The starting design is a 73-residue helical minibinder that lies against a helical stretch near the C-terminal end of its target, a BTB domain-containing protein from Panagrolaimus.

Target: MILAARSSVFLTMFKSEVKEDKIEITDFPYEVVKVGIMRCYGINEPYNLTMENNMLLLQFFEKYNMQMFKNELEIYLIGQISVLNVCDIVNTSLKAKSPKLKHYCAEYLLNCMRNSTPVPNYVSLDNDFAIQLLGKSLGARPNT

Starting binder: SKTKEQLTPEDRAANKARAKELGAAFYRANPEGGDPMIPEPFAESMKLYKLMSKAELAEMLPFLPAVIKEVRQ

Backbone model:
Amino acid sequence: MILAARSSVFLTMFKSEVKEDKIEITDFPYEVVKVGIMRCYGINEPYNLTMENNMLLLQFFEKYNMQMFKNELEIYLIGQISVLNVCDIVNTSLKAKSPKLKHYCAEYLLNCMRNSTPVPNYVSLDNDFAIQLLGKSLGARPNT
Amino acid sequence: SKTKEQLTPEDRAANKARAKELGAAFYRANPEGGDPMIPEPFAESMKLYKLMSKAELAEMLPFLPAVIKEVRQ
């Protein structure tokens, strides 16, 4: 019931007259699903999952149309951006359809480029993003 | 003009050198940068980037900051 109020996908599942009255979510790790569902019941755990699982949790919130929790996790992930994880967070932002997170990662990377800060994992970047980042570095505004 | 699949190692080296030359020339002429009006030099750079592998793009990403840093000193 509370799942249906917090997610249109779960609302659709509860309206189904199908079979066992069970909901199975098999495309995400158990720890990600557990945290996602606990948020629907108002149980606010700290984001103490691994960075990999937090990235999967963002995709979970997108898939199940849990926009308020997606927004909260975006804010947390923006605060976690570092030279070691920024390229992975970019790739996650594309999969989770998060223009906000993508924007913050792009600005972070442009700042690294301007300051000659090493980023060890550029090779992992999505190619189209890397091409756009190179283009933006040529067009960077002088007084921002 | 060759497709991405037709590029030899020599073609790839020439494309990379050209992209570096265009980027360096752009920043030396425009030390403060800016949003490029789509002039021919910028459009050529984008065409070259689209022909690059992941490894070549990863090499280009630190190159432009080095030029920017030199120009702004």

The binder's first helix meets target Ser137 and Leu138, and its second covers Ile131, Leu134, Gly135 and Leu138. The third reaches from target Asn127 across Tyr122 to Met113. All structures and binding effects here come from computation, not measurement. Each candidate is built from the incumbent, the best design so far, and compared with it.

## Candidate 1: G23N

Gly23, in the binder's first helix, only grazes target Leu138. The binder with G23N should bind less avidly than the incumbent. No reliable pose emerges, perhaps because this spot has little room for a side chain.

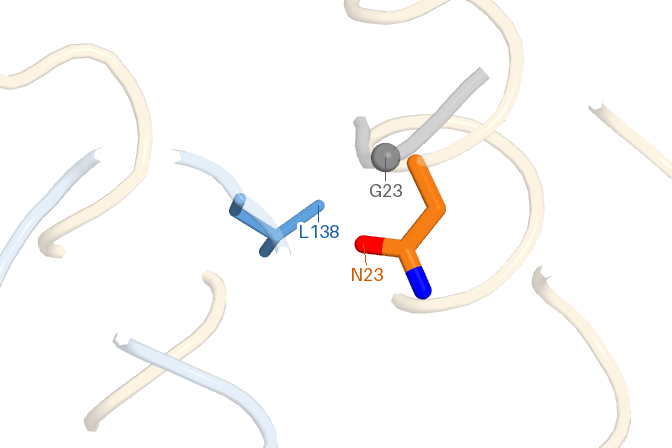
G23N beside target Leu138, with the old side chain gray, the new one orange and target residues blue. The close-ups each come from a single predicted structure, whose polar contacts are dashed; a bond that most other predictions lack is treated as absent in the text.

## Candidate 2: M60E

Met60, in the binder's third helix, rests on target Leu134. Following M60E, the complex is predicted to be less stable, and its geometry becomes uncertain. A charged carboxylate is probably a poor partner for leucine's hydrocarbon side chain.

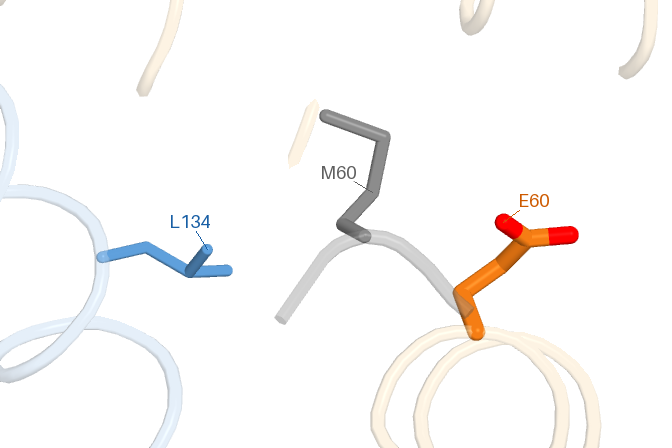
M60E near target Leu134, overlaid on the incumbent's pose.

## Candidate 3: D35T and L61F

Binder loop residue Asp35 brushes target Gly139, while Leu61 nestles among target Met113, Tyr122, Leu133 and Leu134. Swapped into the incumbent, D35T and L61F impair predicted binding, leaving no dependable pose. Phenylalanine may crowd that hydrophobic site, but the two effects cannot be separated.

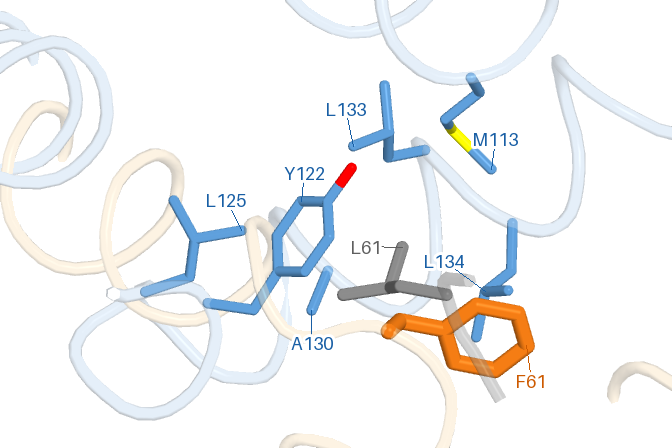
L61F among target Met113, Tyr122, Leu133 and Leu134, overlaid on the incumbent's pose.

## Candidate 4: K69L

Lys69, late in the binder's third helix, makes glancing contact with target Ser116. The K69L binder should hold the target less tightly than the incumbent. Its placement is uncertain, and so small an original contact does not explain the loss.

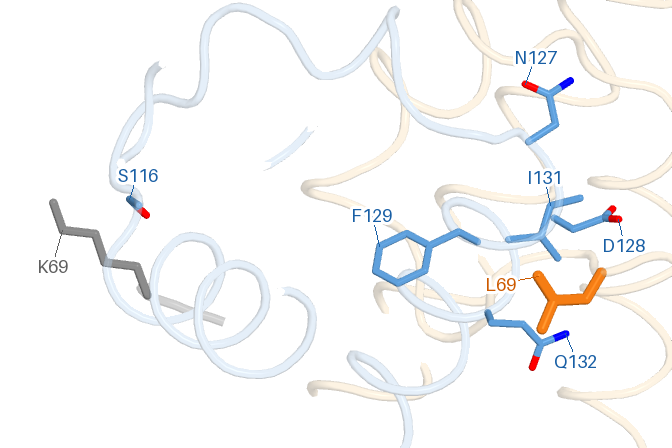
K69L overlaid on the incumbent's pose, with target residues including Ser116, Asn127 and Ile131.

## Candidate 5: L57I

Binder Leu57 lies against target Asn127 and Ile131. Following L57I, the modelled complex is about equally stable. Isoleucine keeps Ile131 and trades Asn127 for Ala130 and Leu134, suggesting that either aliphatic isomer fits. The incumbent stays, with leucine.

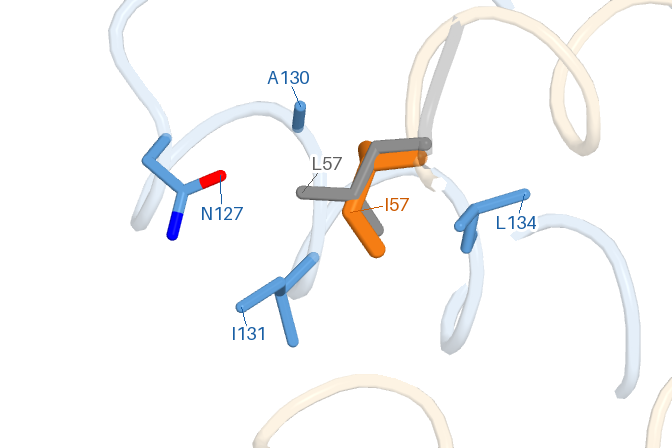
L57I beside target Asn127, Ala130, Ile131 and Leu134.

## Candidate 6: G34D

Gly34, in a binder loop, has no lasting contact with the target. Introducing G34D weakens predicted binding, and no clear pose results. Contacts offer no explanation, though the loop may need a backbone conformation that glycine adopts easily.

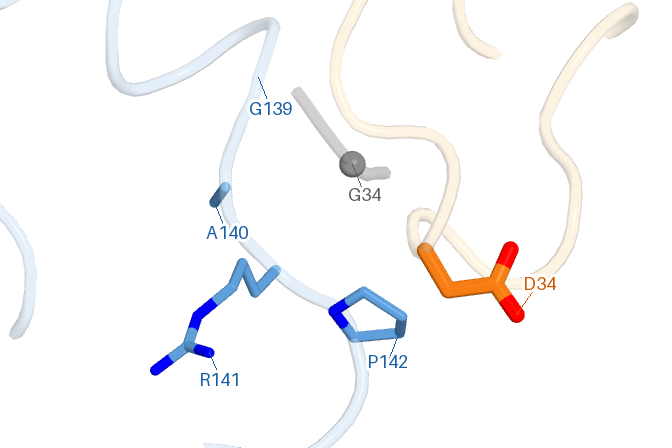
G34D near target Gly139, Ala140, Arg141 and Pro142, overlaid on the incumbent's pose.

## Candidate 7: Y27H and L64F

Binder Tyr27 hydrogen-bonds to the backbone of target Ser137, and Leu64 lightly touches Leu134, Ser137 and Leu138. With Y27H and L64F, the binder should bind far more avidly, and this design becomes the incumbent.

His27 makes no steady contact, whereas Phe64 packs against target Met113, Arg114 and Ser137. The larger ring plausibly fills space that leucine leaves open, although this candidate alone cannot assign the credit.

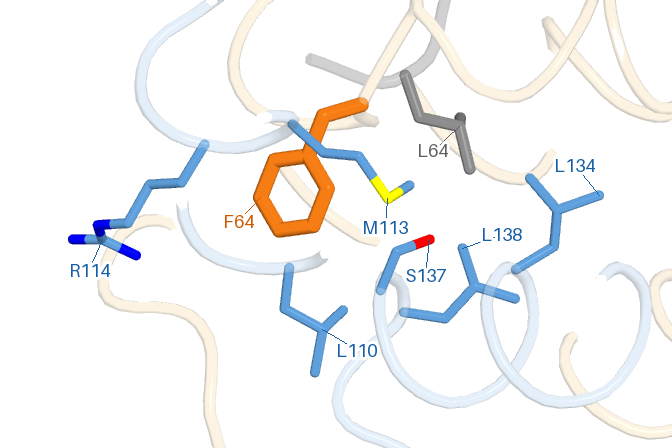
L64F among target Met113, Arg114, Leu134, Ser137 and Leu138.

## Candidate 8: P36D and M60L

Binder Pro36 sits against target Gly139, and Met60 against Leu134. Following P36D and M60L, the complex is predicted to be much less stable, with no trustworthy pose. Aspartate replaces a rigid loop residue with a charged one, and leucine has less reach than methionine. Either could be responsible.

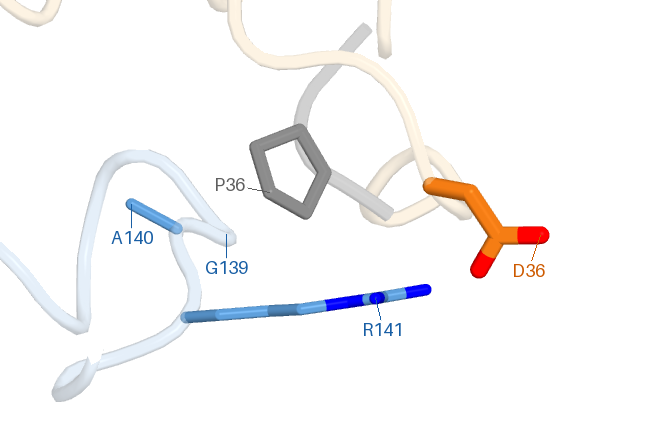
P36D near target Gly139, Ala140 and Arg141, overlaid on the incumbent's pose.

## Candidate 9: P65A

Pro65, within the binder's third helix, touches target Ser137 and Leu138 in the incumbent. Swapping in P65A greatly boosts predicted binding, so it is carried forward alongside Y27H and L64F.

Ala65 packs against target Met113, and its backbone hydrogen-bonds to Ser116. Elsewhere, binder Met37 gains a backbone-to-backbone hydrogen bond with target Leu138, Met46 reaches Gly135, and Tyr49 reaches Leu138. Alanine restores the amide hydrogen that proline lacks and adds little bulk, which may let the helix, and the binder with it, settle more closely.

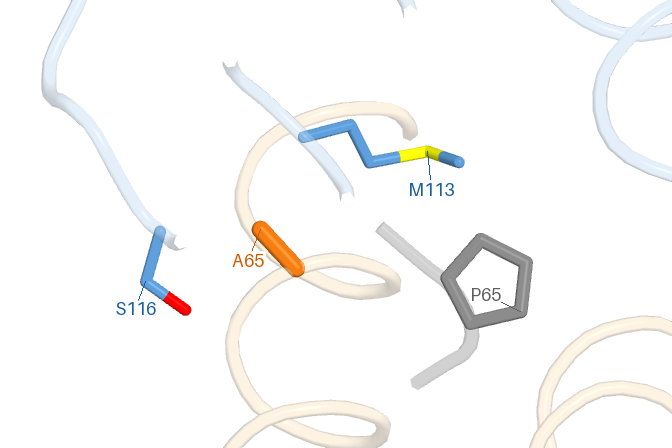
P65A beside target Met113 and Ser116, with the previous binder overlaid on the new pose.

## Candidate 10: F42D and F64L

Phe42, in the binder's second helix, covers target Gly135 and Leu138, while Phe64 now rests on Leu134. The binder with F42D and F64L should bind far less avidly than the incumbent. It finds no convincing pose. Two aromatic rings leave a nonpolar surface and a charge arrives, so the cause could lie at either position.

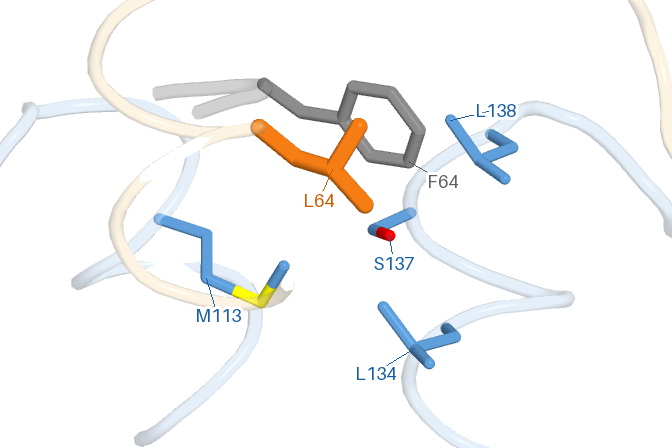
F64L beside target Met113, Leu134, Ser137 and Leu138.

## Candidate 11: F64L

Here binder Phe64, on target Leu134, reverts to leucine with no other substitution. Following F64L, the computed complex is far less stable and has no well-defined pose. This isolates the ring's importance in the incumbent and supports a role for it in candidate 7; leucine probably fills the site too poorly. It also means that candidate 10 says little about F42D.

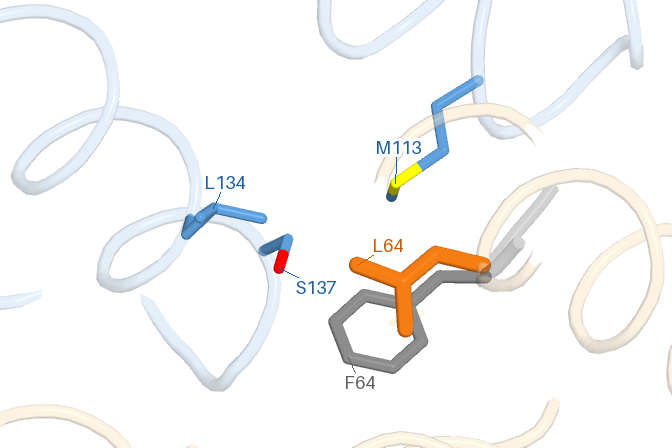
F64L near target Met113, Leu134 and Ser137, overlaid on the incumbent's pose.

## Candidate 12: A65F

Binder Ala65 touches target Met113 and makes a backbone hydrogen bond to Ser116. Placed in the incumbent, A65F sharply impairs predicted binding.

Phe65 contacts target Met113, Ser116, Thr117 and Pro118, and binder Lys54 gains a hydrogen bond to the backbone of target Val123, but the bond to Ser116 disappears. The ring may prop the helix away from the target. A wider set of contacts need not mean a better fit.

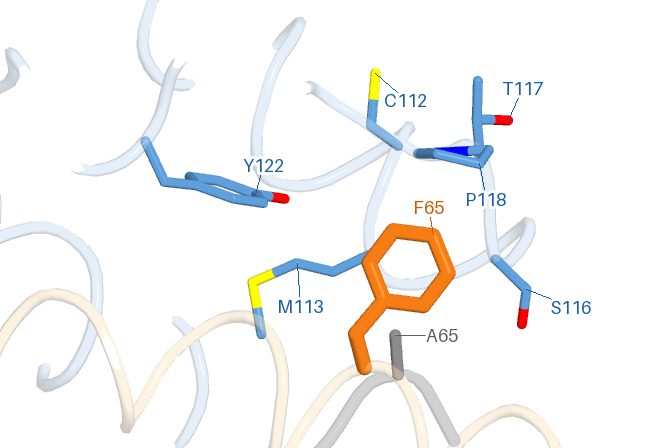
A65F beside target Met113, Ser116, Thr117 and Pro118.

## Candidate 13: F26Y and L57F

Binder Phe26 leans on target Leu138, and Leu57 on Asn127, Ala130 and Ile131. With F26Y and L57F, the binder should bind much less avidly, and its position is unresolved. Position 57 accepts isoleucine but may lack room for a ring; alternatively, tyrosine's hydroxyl may be buried without a partner.

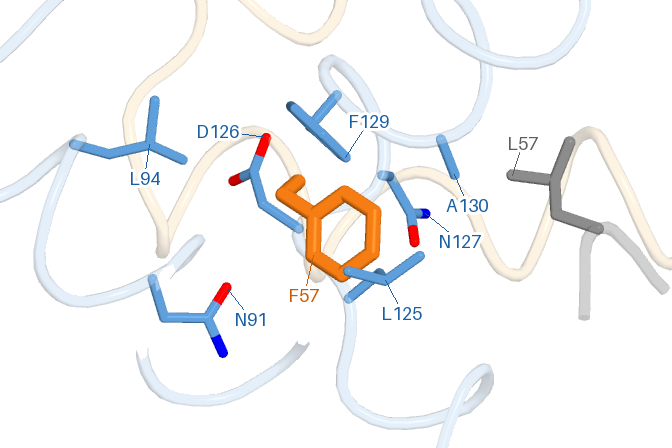
L57F near target Leu125, Asn127 and Ala130, overlaid on the incumbent's pose.

## Candidate 14: P36I and Y49A

Binder Pro36 meets target Gly139, while Tyr49 spans Ile131, Leu134 and Leu138. Following P36I and Y49A, predicted stability falls steeply and no reliable pose remains. Alanine would uncover a broad hydrophobic patch, though the loop substitution may also contribute.

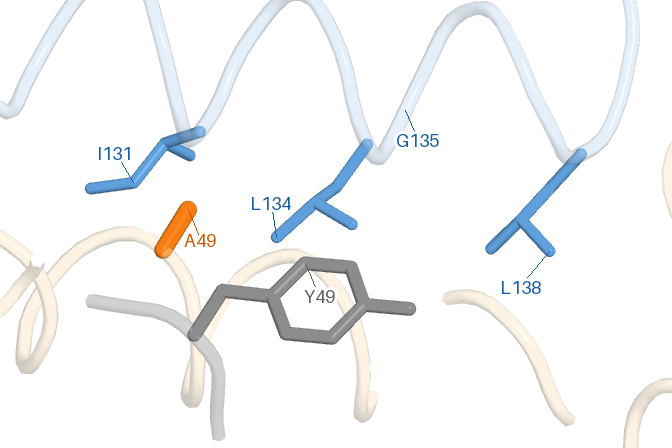
Y49A near target Ile131, Leu134, Gly135 and Leu138, overlaid on the incumbent's pose.

## Candidate 15: P36M and S45W

Binder Pro36 lies on target Gly139, and Ser45, in the second helix, skims Leu138. Swapped in together, P36M and S45W severely impair predicted binding and leave the pose in doubt. Tryptophan may be too large here. Every candidate lacking Pro36 fares badly, suggesting that it shapes the loop, but each carries a second substitution.

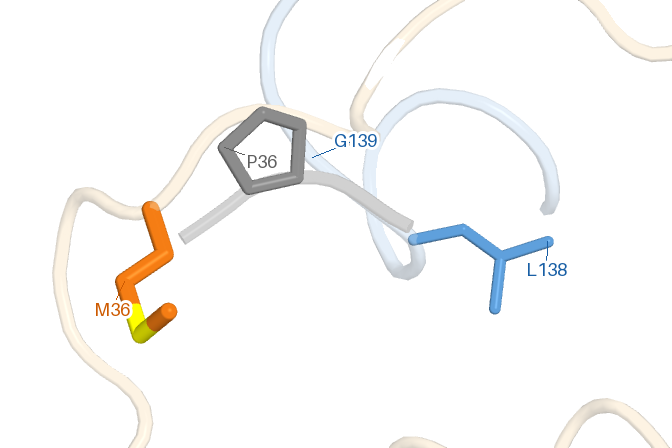
P36M near target Leu138 and Gly139, overlaid on the incumbent's pose.

## Candidate 16: M60E

Binder Met60 still contacts target Leu134, now in an incumbent containing Y27H, L64F and P65A. The binder with M60E should bind far less avidly than that incumbent. As in candidate 2, no dependable pose appears, consistent with a cost for placing charge against Leu134 in either background.

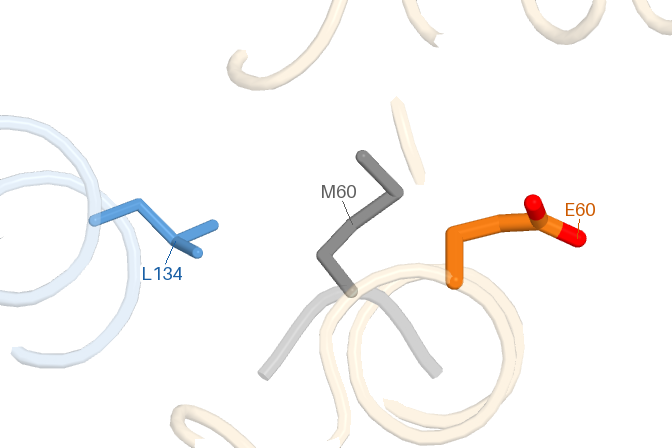
M60E near target Leu134, overlaid on the pose of the incumbent containing P65A.

## What this target wants

The best design overall is candidate 9, which carries Y27H, L64F and P65A. It is predicted to bind far better than the starting design, with a confidently modelled interface.

Final binder: SKTKEQLTPEDRAANKARAKELGAAFHRANPEGGDPMIPEPFAESMKLYKLMSKAELAEMLPFFAAVIKEVRQ

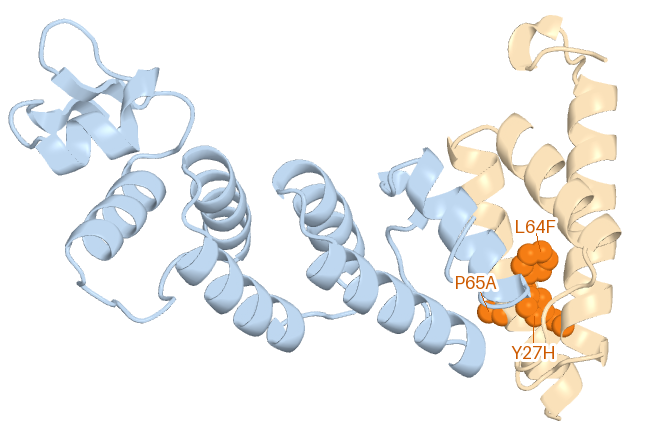
The final complex, with the target pale blue, the binder pale orange and the side chains at Y27H, L64F and P65A as orange spheres.

The predictions favor nonpolar cover over target Ile131, Leu134 and Leu138. Binder Phe26, Phe42, Met46, Tyr49, Leu57, Met60, Leu61 and Phe64 supply it, and Ala58, Leu61 and Pro62 extend it to target Tyr122. Hydrogen bonds secure the edges: binder Met37 to target Leu138, Lys54 to Leu125 and Asn127, Ala65 to Ser116, and Arg72 to Arg114.

Single substitutions give the firmest guidance. They favor an aromatic ring at binder position 64, a small helix-forming residue at 65, leucine or isoleucine at 57, and methionine over glutamate at 60, while keeping Gly23, Gly34 and Lys69. Paired substitutions more tentatively favor retaining Pro36 and Tyr49 and avoiding large rings at 45, 57 and 61. His27 touches target Ser137 in the final model, but its own contribution is untested. Above all, the predictions favor keeping charge away from target Leu134, and avoiding both proline and a bulky ring where the binder's helix approaches target Met113 and Ser116.